Antibody design against a Bacteroidota DUF2019 protein

An arginine on one of the target's helices marked this site, and in the starting antibody it met a tryptophan, a tyrosine and an aspartate. The target was a DUF2019 domain-containing protein from Bacteroidota. Every structure and binding effect described here was predicted by computer, and none was measured.

Target sequence: MTDPIQEYIRLACEHGECILNGDSKKGNKIHKALMKSINQIRKGTSETREAFYQLLNHNNDSVKIWTSTALLATLEREAVLALETIAQNNKDIFSLTASGTLDCWNKGILTHILDWRQSETAD

Starting antibody Fv: VH: DVQLVESGGGLVQPGGSRKLSCSASGFTLSKYWMHWVRQAPEKGLEWVAYIRPVSGKTYYADTVKGRFTISRDDPKNTLFLQMTSLRSEDTAMYYCVRDDTIYSDTGLDFWGQGTTLTVSS VL: DIVMTQATSSVPVTPGESVSISCRSSKSLKNALGNTLLYWFLQRPGQSPQLLIYRASNRFSGVPDRFSGSGSGTAFTLTISRLEAEDVGVYYCMQDLDDPYTFGAGTKLELK

Predicted complex (target, then binder):
């Protein structure tokens, strides 16, 4: 069976390529698979969740954005730092996505981001 | 050659106002978390405030919240601390400090020489 | 607020000796990524603070290897081997796990 962290990384990298190539149909399908993957990781073992947290340091910008966005309510300081790093690149779509995510977070718009420390209360 | 140079301290009466400045060179100030830290003669180091890069969101110690405002002028590469309703317990050396956590793990890695604020009648 | 405690306020020292300075935190300084968010600073007389140790055990650039940091969780130690006269001053521990950032009260090293 595939490692859930490796499957997540694969999906996030693929989503990033869809963004770069403008393939919105494939990108939307992968987006749904990523949301499901993140929820499964959240409900997994503590070892799986800890491995997911380390992805805030991953080299791929799409992985970092997906991971930091998912962790904004759980590891706010570390997630904000990851997004700030990408936003300052200011050369591509990922830097715009990162700065937009930070703006929405600071305005309280991202109401569906779960605090993983309270996993028993989520869907 | 990173440099941070604070200015604007001096003698102020209680209830007064003062704006501290910190001129940065050797790096782009707005790309870092920037802090003010103070040191009163009878006390050790006390964190005062920081401002985040990108969003510019600010945070304050409870002892100064509502009275102090941290800000920056990005074109001038300058950090500010606007202080109002000053009290005798605000008497301290005020340090401008760079936080390099965003690019490395080092945290508060460069400190200015400080500027002294004295709040006395 | 996380309370940082340096129980010893002053330590008389002689050049050449090894010295240890302790710091305790009111809660674990380990974040969810496994990093220990504890820092050591030296303030020499008449100078601003300077960073010595970051993330509990890593020497900042230019800091001699006679300085070492250790500890985890809530208990931390800065050790100076073969102390030199220039190492006198006040040593502060600090945490940046939570806002506000908080410092210990400082431990002063003084020549005997």
């Amino acid at each position: 069976m595939t490692d859930p962290i490796q499957e997540y990384i694969r999906l996030a990298c693929e989503h990033g390529e869809c963004i770069l190539n403008g393939d919105s149909k494939k990108g939307n399908k992968i987006h749904k698979a990523l949301m499901k993957s993140i929820n499964q990781i959240r409900k997994g073992t503590s070892e799986t969740r800890e491995a997911f947290y380390q992805l805030l340091n991953h080299n791929n910008d799409s992985v970092k954005i997906w991971t930091s966005t998912a962790l904004l309510a759980t590891l706010e300081r570390e997630a904000v730092l990851a997004l700030e790093t990408i936003a300052q690149n200011n050369k591509d779509i990922f830097s715009l996505t990162a700065s937009g995510t930070l703006d929405c977070w600071n305005k309280g718009i991202l109401t569906h981001i779960l605090d993983w420390r309270q996993s028993e209360t989520a869907d | 050659d990173v440099q941070l140079v604070e200015s604007g301290g001096g003698l102020v009466q209680p209830g007064g106002s003062r704006k501290l400045s910190c001129s940065a060179s050797g790096f782009t100030l707005s790309k870092y978390w920037m802090h003010w830290v103070r040191q009163a003669p009878e006390k050790g180091l006390e964190w005062v405030a920081y401002i985040r890069p990108v969003s510019g969101k600010t945070y304050y110690a409870d002892t100064v919240k509502g009275r102090f405002t941290i800000s920056r002028d990005d074109p001038k590469n300058t950090l500010f601390l606007q202080m109002t309703s000053l009290r005798s317990e605000d008497t301290a050396m005020y340090y401008c400090v760079r936080d390099d956590t965003i690019y490395s793990d080092t945290g508060l890695d460069f400190w200015g020489q400080g500027t002294t604020l004295t709040v006395s009648s | 607020d996380i309370v940082m405690t340096q129980a010893t306020s002053s330590v008389p020292v002689t050049p050449g000796e090894s010295v240890s300075i302790s710091c305790r935190s009111s809660k674990s300084l380990k974040n969810a990524l496994g990093n220990t968010l504890l820092y050591w600073f030296l303030q020499r007389p008449g100078q601003s603070p300077q960073l010595l140790i970051y993330r509990a055990s890593n020497r900042f650039s230019g800091v001699p290897d006679r300085f070492s940091g250790s500890g985890s969780g809530t208990a931390f130690t800065l050790t100076i081997s073969r102390l030199e006269a220039e190492d006198v001053g006040v040593y502060y521990c600090m945490q940046d796990l939570d806002d506000p950032y908080t410092f210990g009260a400082g431990t002063k090293l003084e020549l005997k």

H: and L: mark the antibody's heavy and light chains, each numbered sequentially, and target residues have no prefix. Each round started from the best design so far.

Round 1 made H:R52N in CDR-H2, where the arginine lay against V80. The predicted effect was strongly negative, and no reliable binding pose emerged. Asparagine probably lacked the reach or the charge needed here.

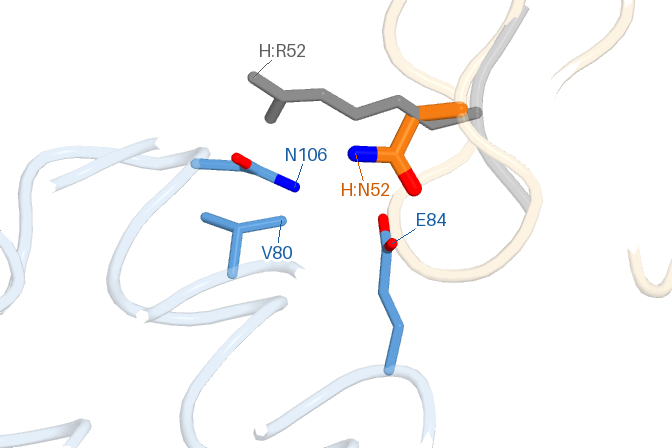
H:R52N laid onto the earlier design's pose, with the old side chain gray, the new one orange and target V80, E84 and N106 blue. Here and below, any dashes link polar atoms that lie close in one sampled model; a bond that most other predictions lack is treated as absent in the text.

Round 2 tried H:D99E at a CDR-H3 aspartate that only grazed R77. The variant ranked far lower and could not be placed confidently on the target. Since the charge was unchanged, the extra length may have disturbed the loop.

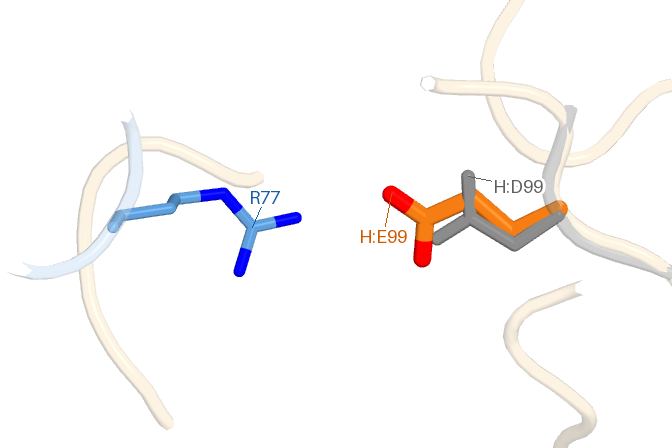
H:D99E laid onto the earlier design's pose, with target R77.

Round 3 combined H:P53T + H:T101I. The CDR-H2 proline had rested on E84, and the CDR-H3 threonine on L81. The pair came out ahead in the prediction and was carried forward. H:T53 hydrogen-bonded to E84 and Q88, H:I101 stayed against L81, and H:R52 gained a salt bridge with E76 while nearing the like-charged R77. Both the new polar bonds and a more hydrophobic partner for L81 could have helped.

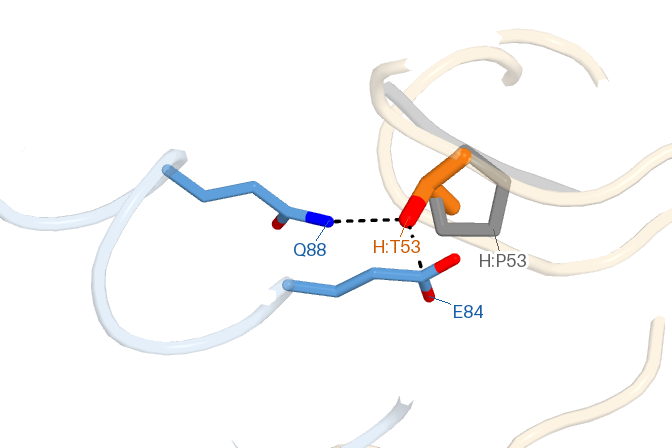
H:P53T with target E84 and Q88.

Round 4 tested H:R52Q + L:A32R. The arginine had paired with E76 and touched V80, while the CDR-L1 alanine lay on L75. Predicted affinity fell sharply, leaving no trustworthy pose. Losing the salt bridge or crowding L75 could each explain the drop.

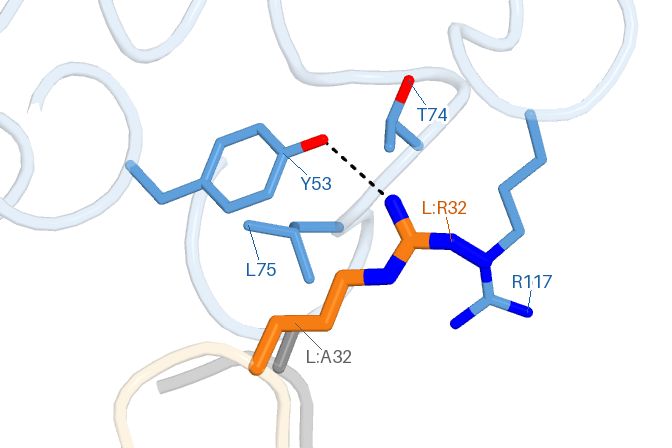
L:A32R with target Y53, T74, L75 and R117.

In round 5, H:S55T + L:Y101D changed a CDR-H2 serine hydrogen-bonded to N106 and a CDR-L3 tyrosine that lay against R77 and hydrogen-bonded to it. This design underperformed in silico. H:T55 kept its bond and added contact with L102, but L:D101 hardly reached R77. A complementary charge apparently could not replace the tyrosine's ring and reach.

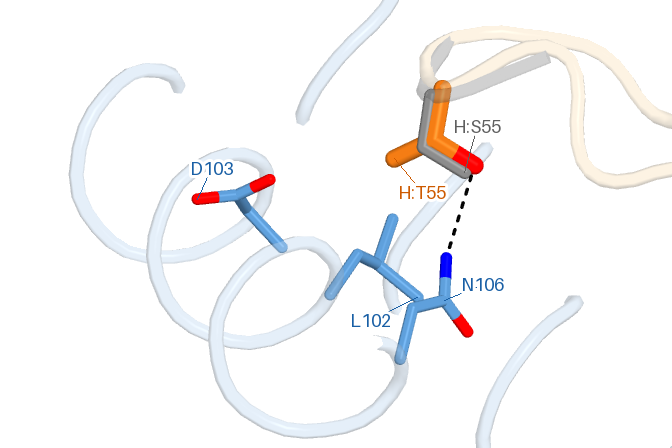
H:S55T with target L102, D103 and N106.

Round 6 made L:D96T in CDR-L3, where the aspartate had a backbone hydrogen bond with R77. The variant ranked lower. That bond survived, so the direct contacts did not explain the result, though removing a negative charge near R77 may have mattered.

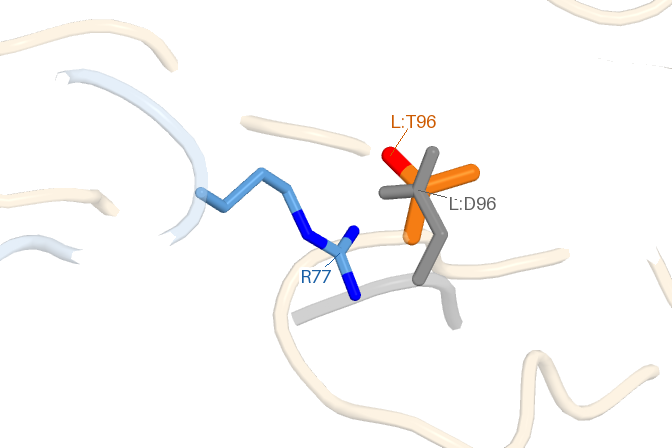
L:D96T with target R77.

Round 7 introduced H:T53M + L:Y101I, replacing the threonine bonded to E84 and Q88 and the tyrosine holding R77. It came out far behind in the prediction. Methionine leaned on E84 without either hydrogen bond, and isoleucine only brushed R77. These losses seemingly outweighed a new salt bridge from H:D99 to R77.

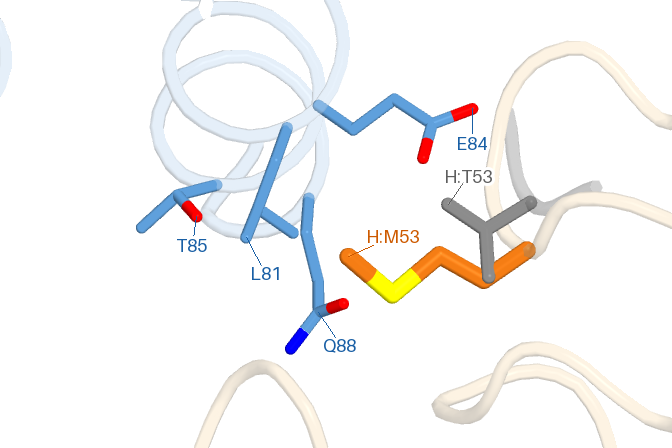
H:T53M with target L81, E84, T85 and Q88.

Round 8 paired H:Y59D + H:I102V. The CDR-H2 tyrosine had skimmed E76, and the CDR-H3 isoleucine sat against L81. The predicted effect was negative. H:D59 made no lasting contact, H:V102 only grazed the helix, and H:S55 lost its bond to N106, although H:K57 gained a salt bridge with E76. Thinner packing over L81 was one plausible cause.

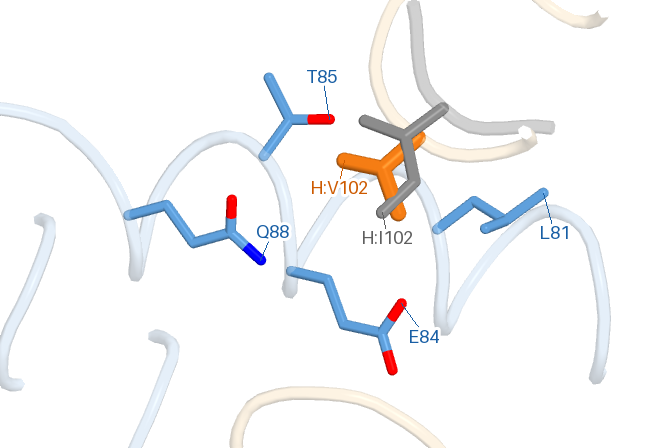
H:I102V with target L81, E84, T85 and Q88.

Round 9 tried H:T53I + L:Y101T, again changing the partner of E84 and Q88 together with the tyrosine on R77. Predicted affinity fell. Isoleucine touched E84 and Q88 without hydrogen bonding, and L:T101 had no stable hold on the target. Lost polar bonds at either position could have been responsible.

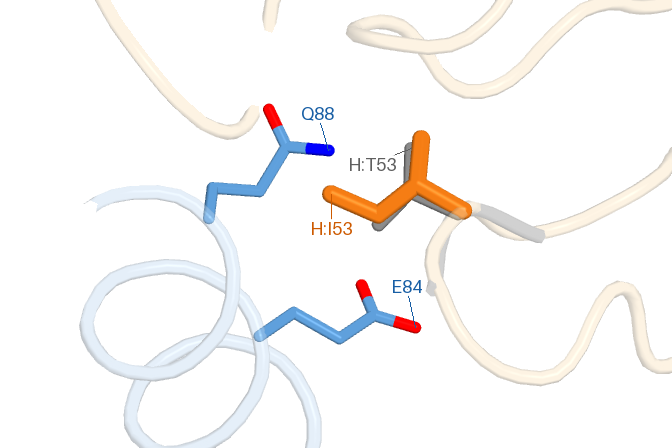
H:T53I with target E84 and Q88.

In round 10, H:T53A + H:I101R replaced that same hydrogen-bonding threonine and the isoleucine on L81. The design ranked lower. Alanine scarcely reached E84 and Q88, and H:V54 traded contact with L102 for Q88. H:R101 still lay on L81 but brought its positive charge close to R77. Repulsion and the missing bonds probably outweighed gains elsewhere, including a backbone hydrogen bond between L:L97 and R77.

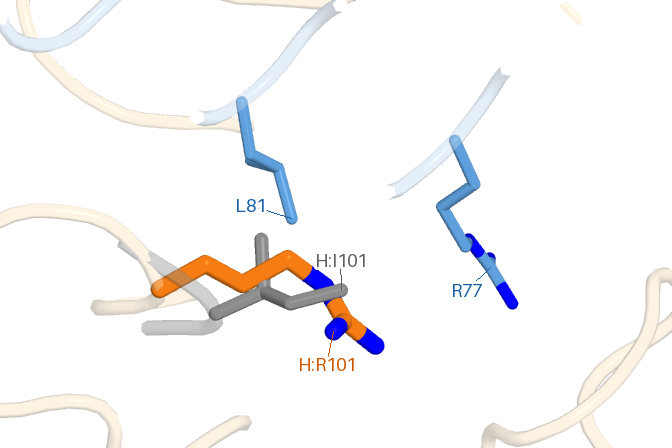
H:I101R with target R77 and L81.

Round 11 made H:V54P in CDR-H2, where the valine nestled among E84, A87 and L102. The variant underperformed badly in silico and gave no dependable pose. Proline restricts the backbone and lacks an amide hydrogen, so it may have distorted the loop.

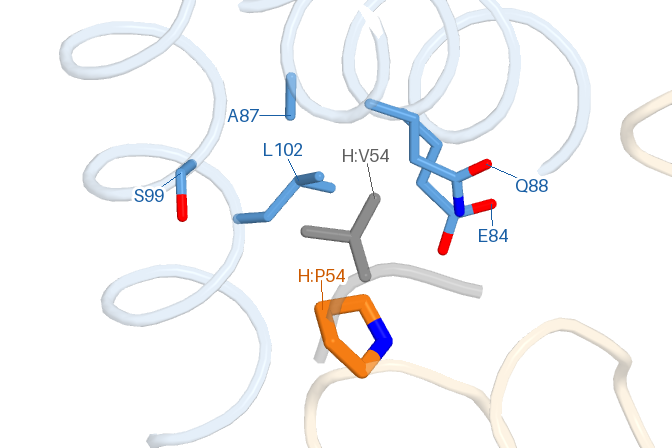
H:V54P with target E84, A87, Q88, S99 and L102.

Round 12 tested H:R52I + H:S55L, replacing the arginine on E76 and V80 and the serine bonded to N106. Predicted affinity fell steeply, and the antibody's placement became uncertain. Neither hydrophobic side chain could supply the old polar bonds, a likely reason for the fall.

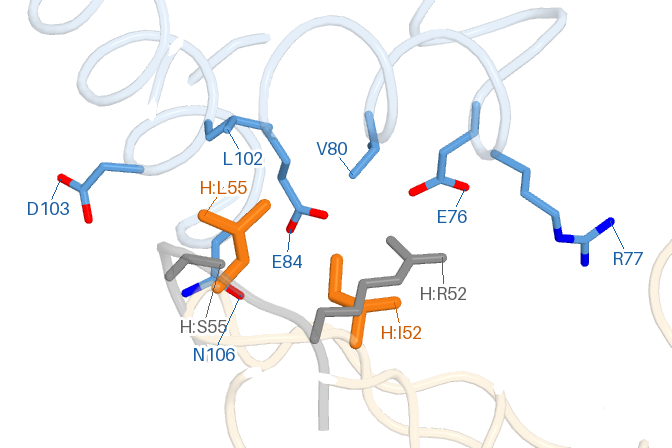
H:R52I + H:S55L with target residues including E76, R77, V80 and N106.

Round 13 made H:K31R in CDR-H1, where the lysine by then only brushed Q88. The predicted effect was positive, and the mutation was kept. Arginine lay against Q88 and formed both backbone and side-chain hydrogen bonds with it. Nearby, H:T53 exchanged its hydrogen bond to E84 for packing, and H:I102 also met E84. The guanidinium group, with more hydrogen-bond donors than lysine's amine, probably suited the glutamine better.

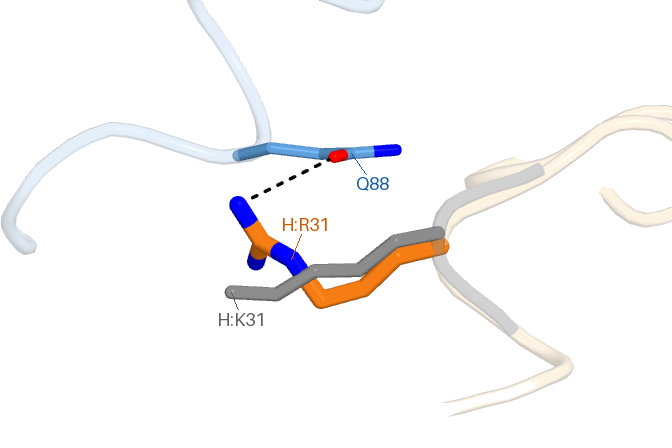
H:K31R with target Q88.

Round 14 combined H:D105G + L:A32G. The CDR-H3 aspartate had no persistent target contact, while the CDR-L1 alanine touched Y53 and L75. The pair outperformed the best design so far in silico and was carried forward. H:G105 still made no steady contact, L:G32 touched the target only lightly, and L:N31 now packed against E78. The contacts explained little, though either glycine may have let its loop settle more comfortably.

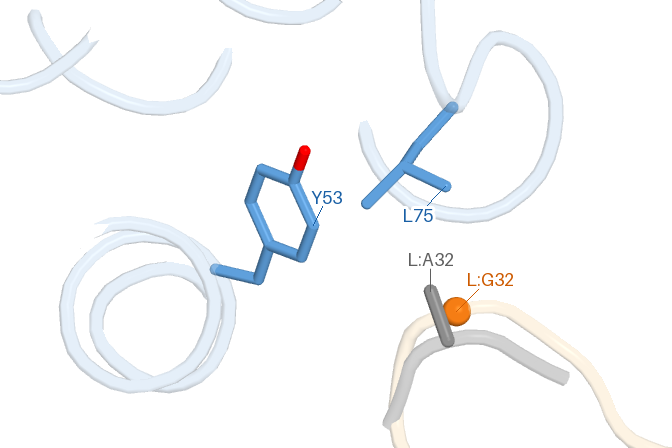
L:A32G with target Y53 and L75.

Round 15 tried H:S30N + L:D96Y, at a CDR-H1 serine that grazed Q88 and the aspartate with a backbone bond to R77. It came out behind in the prediction. Both contacts persisted, but L:D99 lost a salt bridge with R77 and L:N31 its packing on E78. As in round 6, removing negative charge near R77 may have hurt, although H:S30N could have contributed.

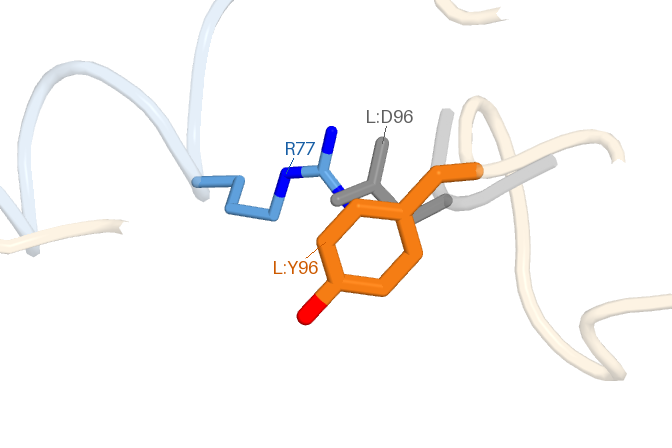
L:D96Y with target R77.

The best design overall came from round 14 and carried H:K31R + H:P53T + H:T101I + H:D105G + L:A32G. It ranked far higher than the start, with a confidently predicted interface.

Final antibody Fv: VH: DVQLVESGGGLVQPGGSRKLSCSASGFTLSRYWMHWVRQAPEKGLEWVAYIRTVSGKTYYADTVKGRFTISRDDPKNTLFLQMTSLRSEDTAMYYCVRDDIIYSGTGLDFWGQGTTLTVSS VL: DIVMTQATSSVPVTPGESVSISCRSSKSLKNGLGNTLLYWFLQRPGQSPQLLIYRASNRFSGVPDRFSGSGSGTAFTLTISRLEAEDVGVYYCMQDLDDPYTFGAGTKLELK

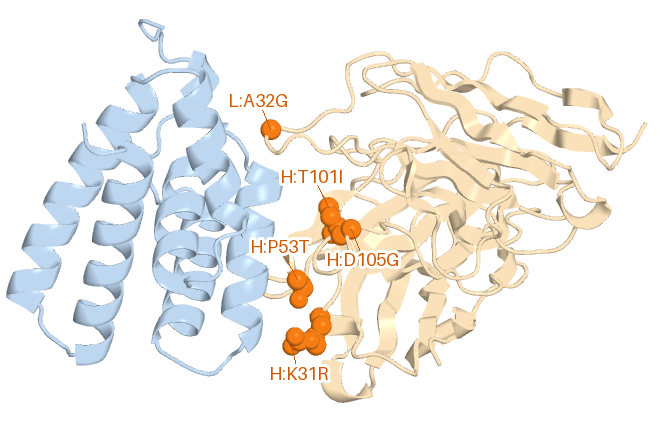
The whole final complex, with the target pale blue, the antibody pale orange and the side chains that differ from the start as orange spheres.

The predictions favored a binder that surrounded R77 with aromatic and acidic residues: H:W33, L:Y101, L:D96 and L:D99. They also favored a long, positive arginine at H:52 reaching E76 and V80, and hydrogen-bonding partners for Q88, as H:R31 and H:T53 provided. Branched hydrophobic side chains covered the nonpolar patches, with H:I101 and H:I102 on L81 and H:V54 on A87 and L102. At the edges, H:S55 bonded to N106, L:N31 to E78, and L:L33 lay on Y53 and Q54. Several of these preferences rested on paired mutations or on modelled contacts alone.

Single mutations argued against asparagine at H:52, proline at H:54, glutamate at H:99 and threonine at L:96. With less certainty about the individual causes, the predictions also disfavored nonpolar residues at H:53, smaller replacements for L:Y101, and an added positive charge beside R77.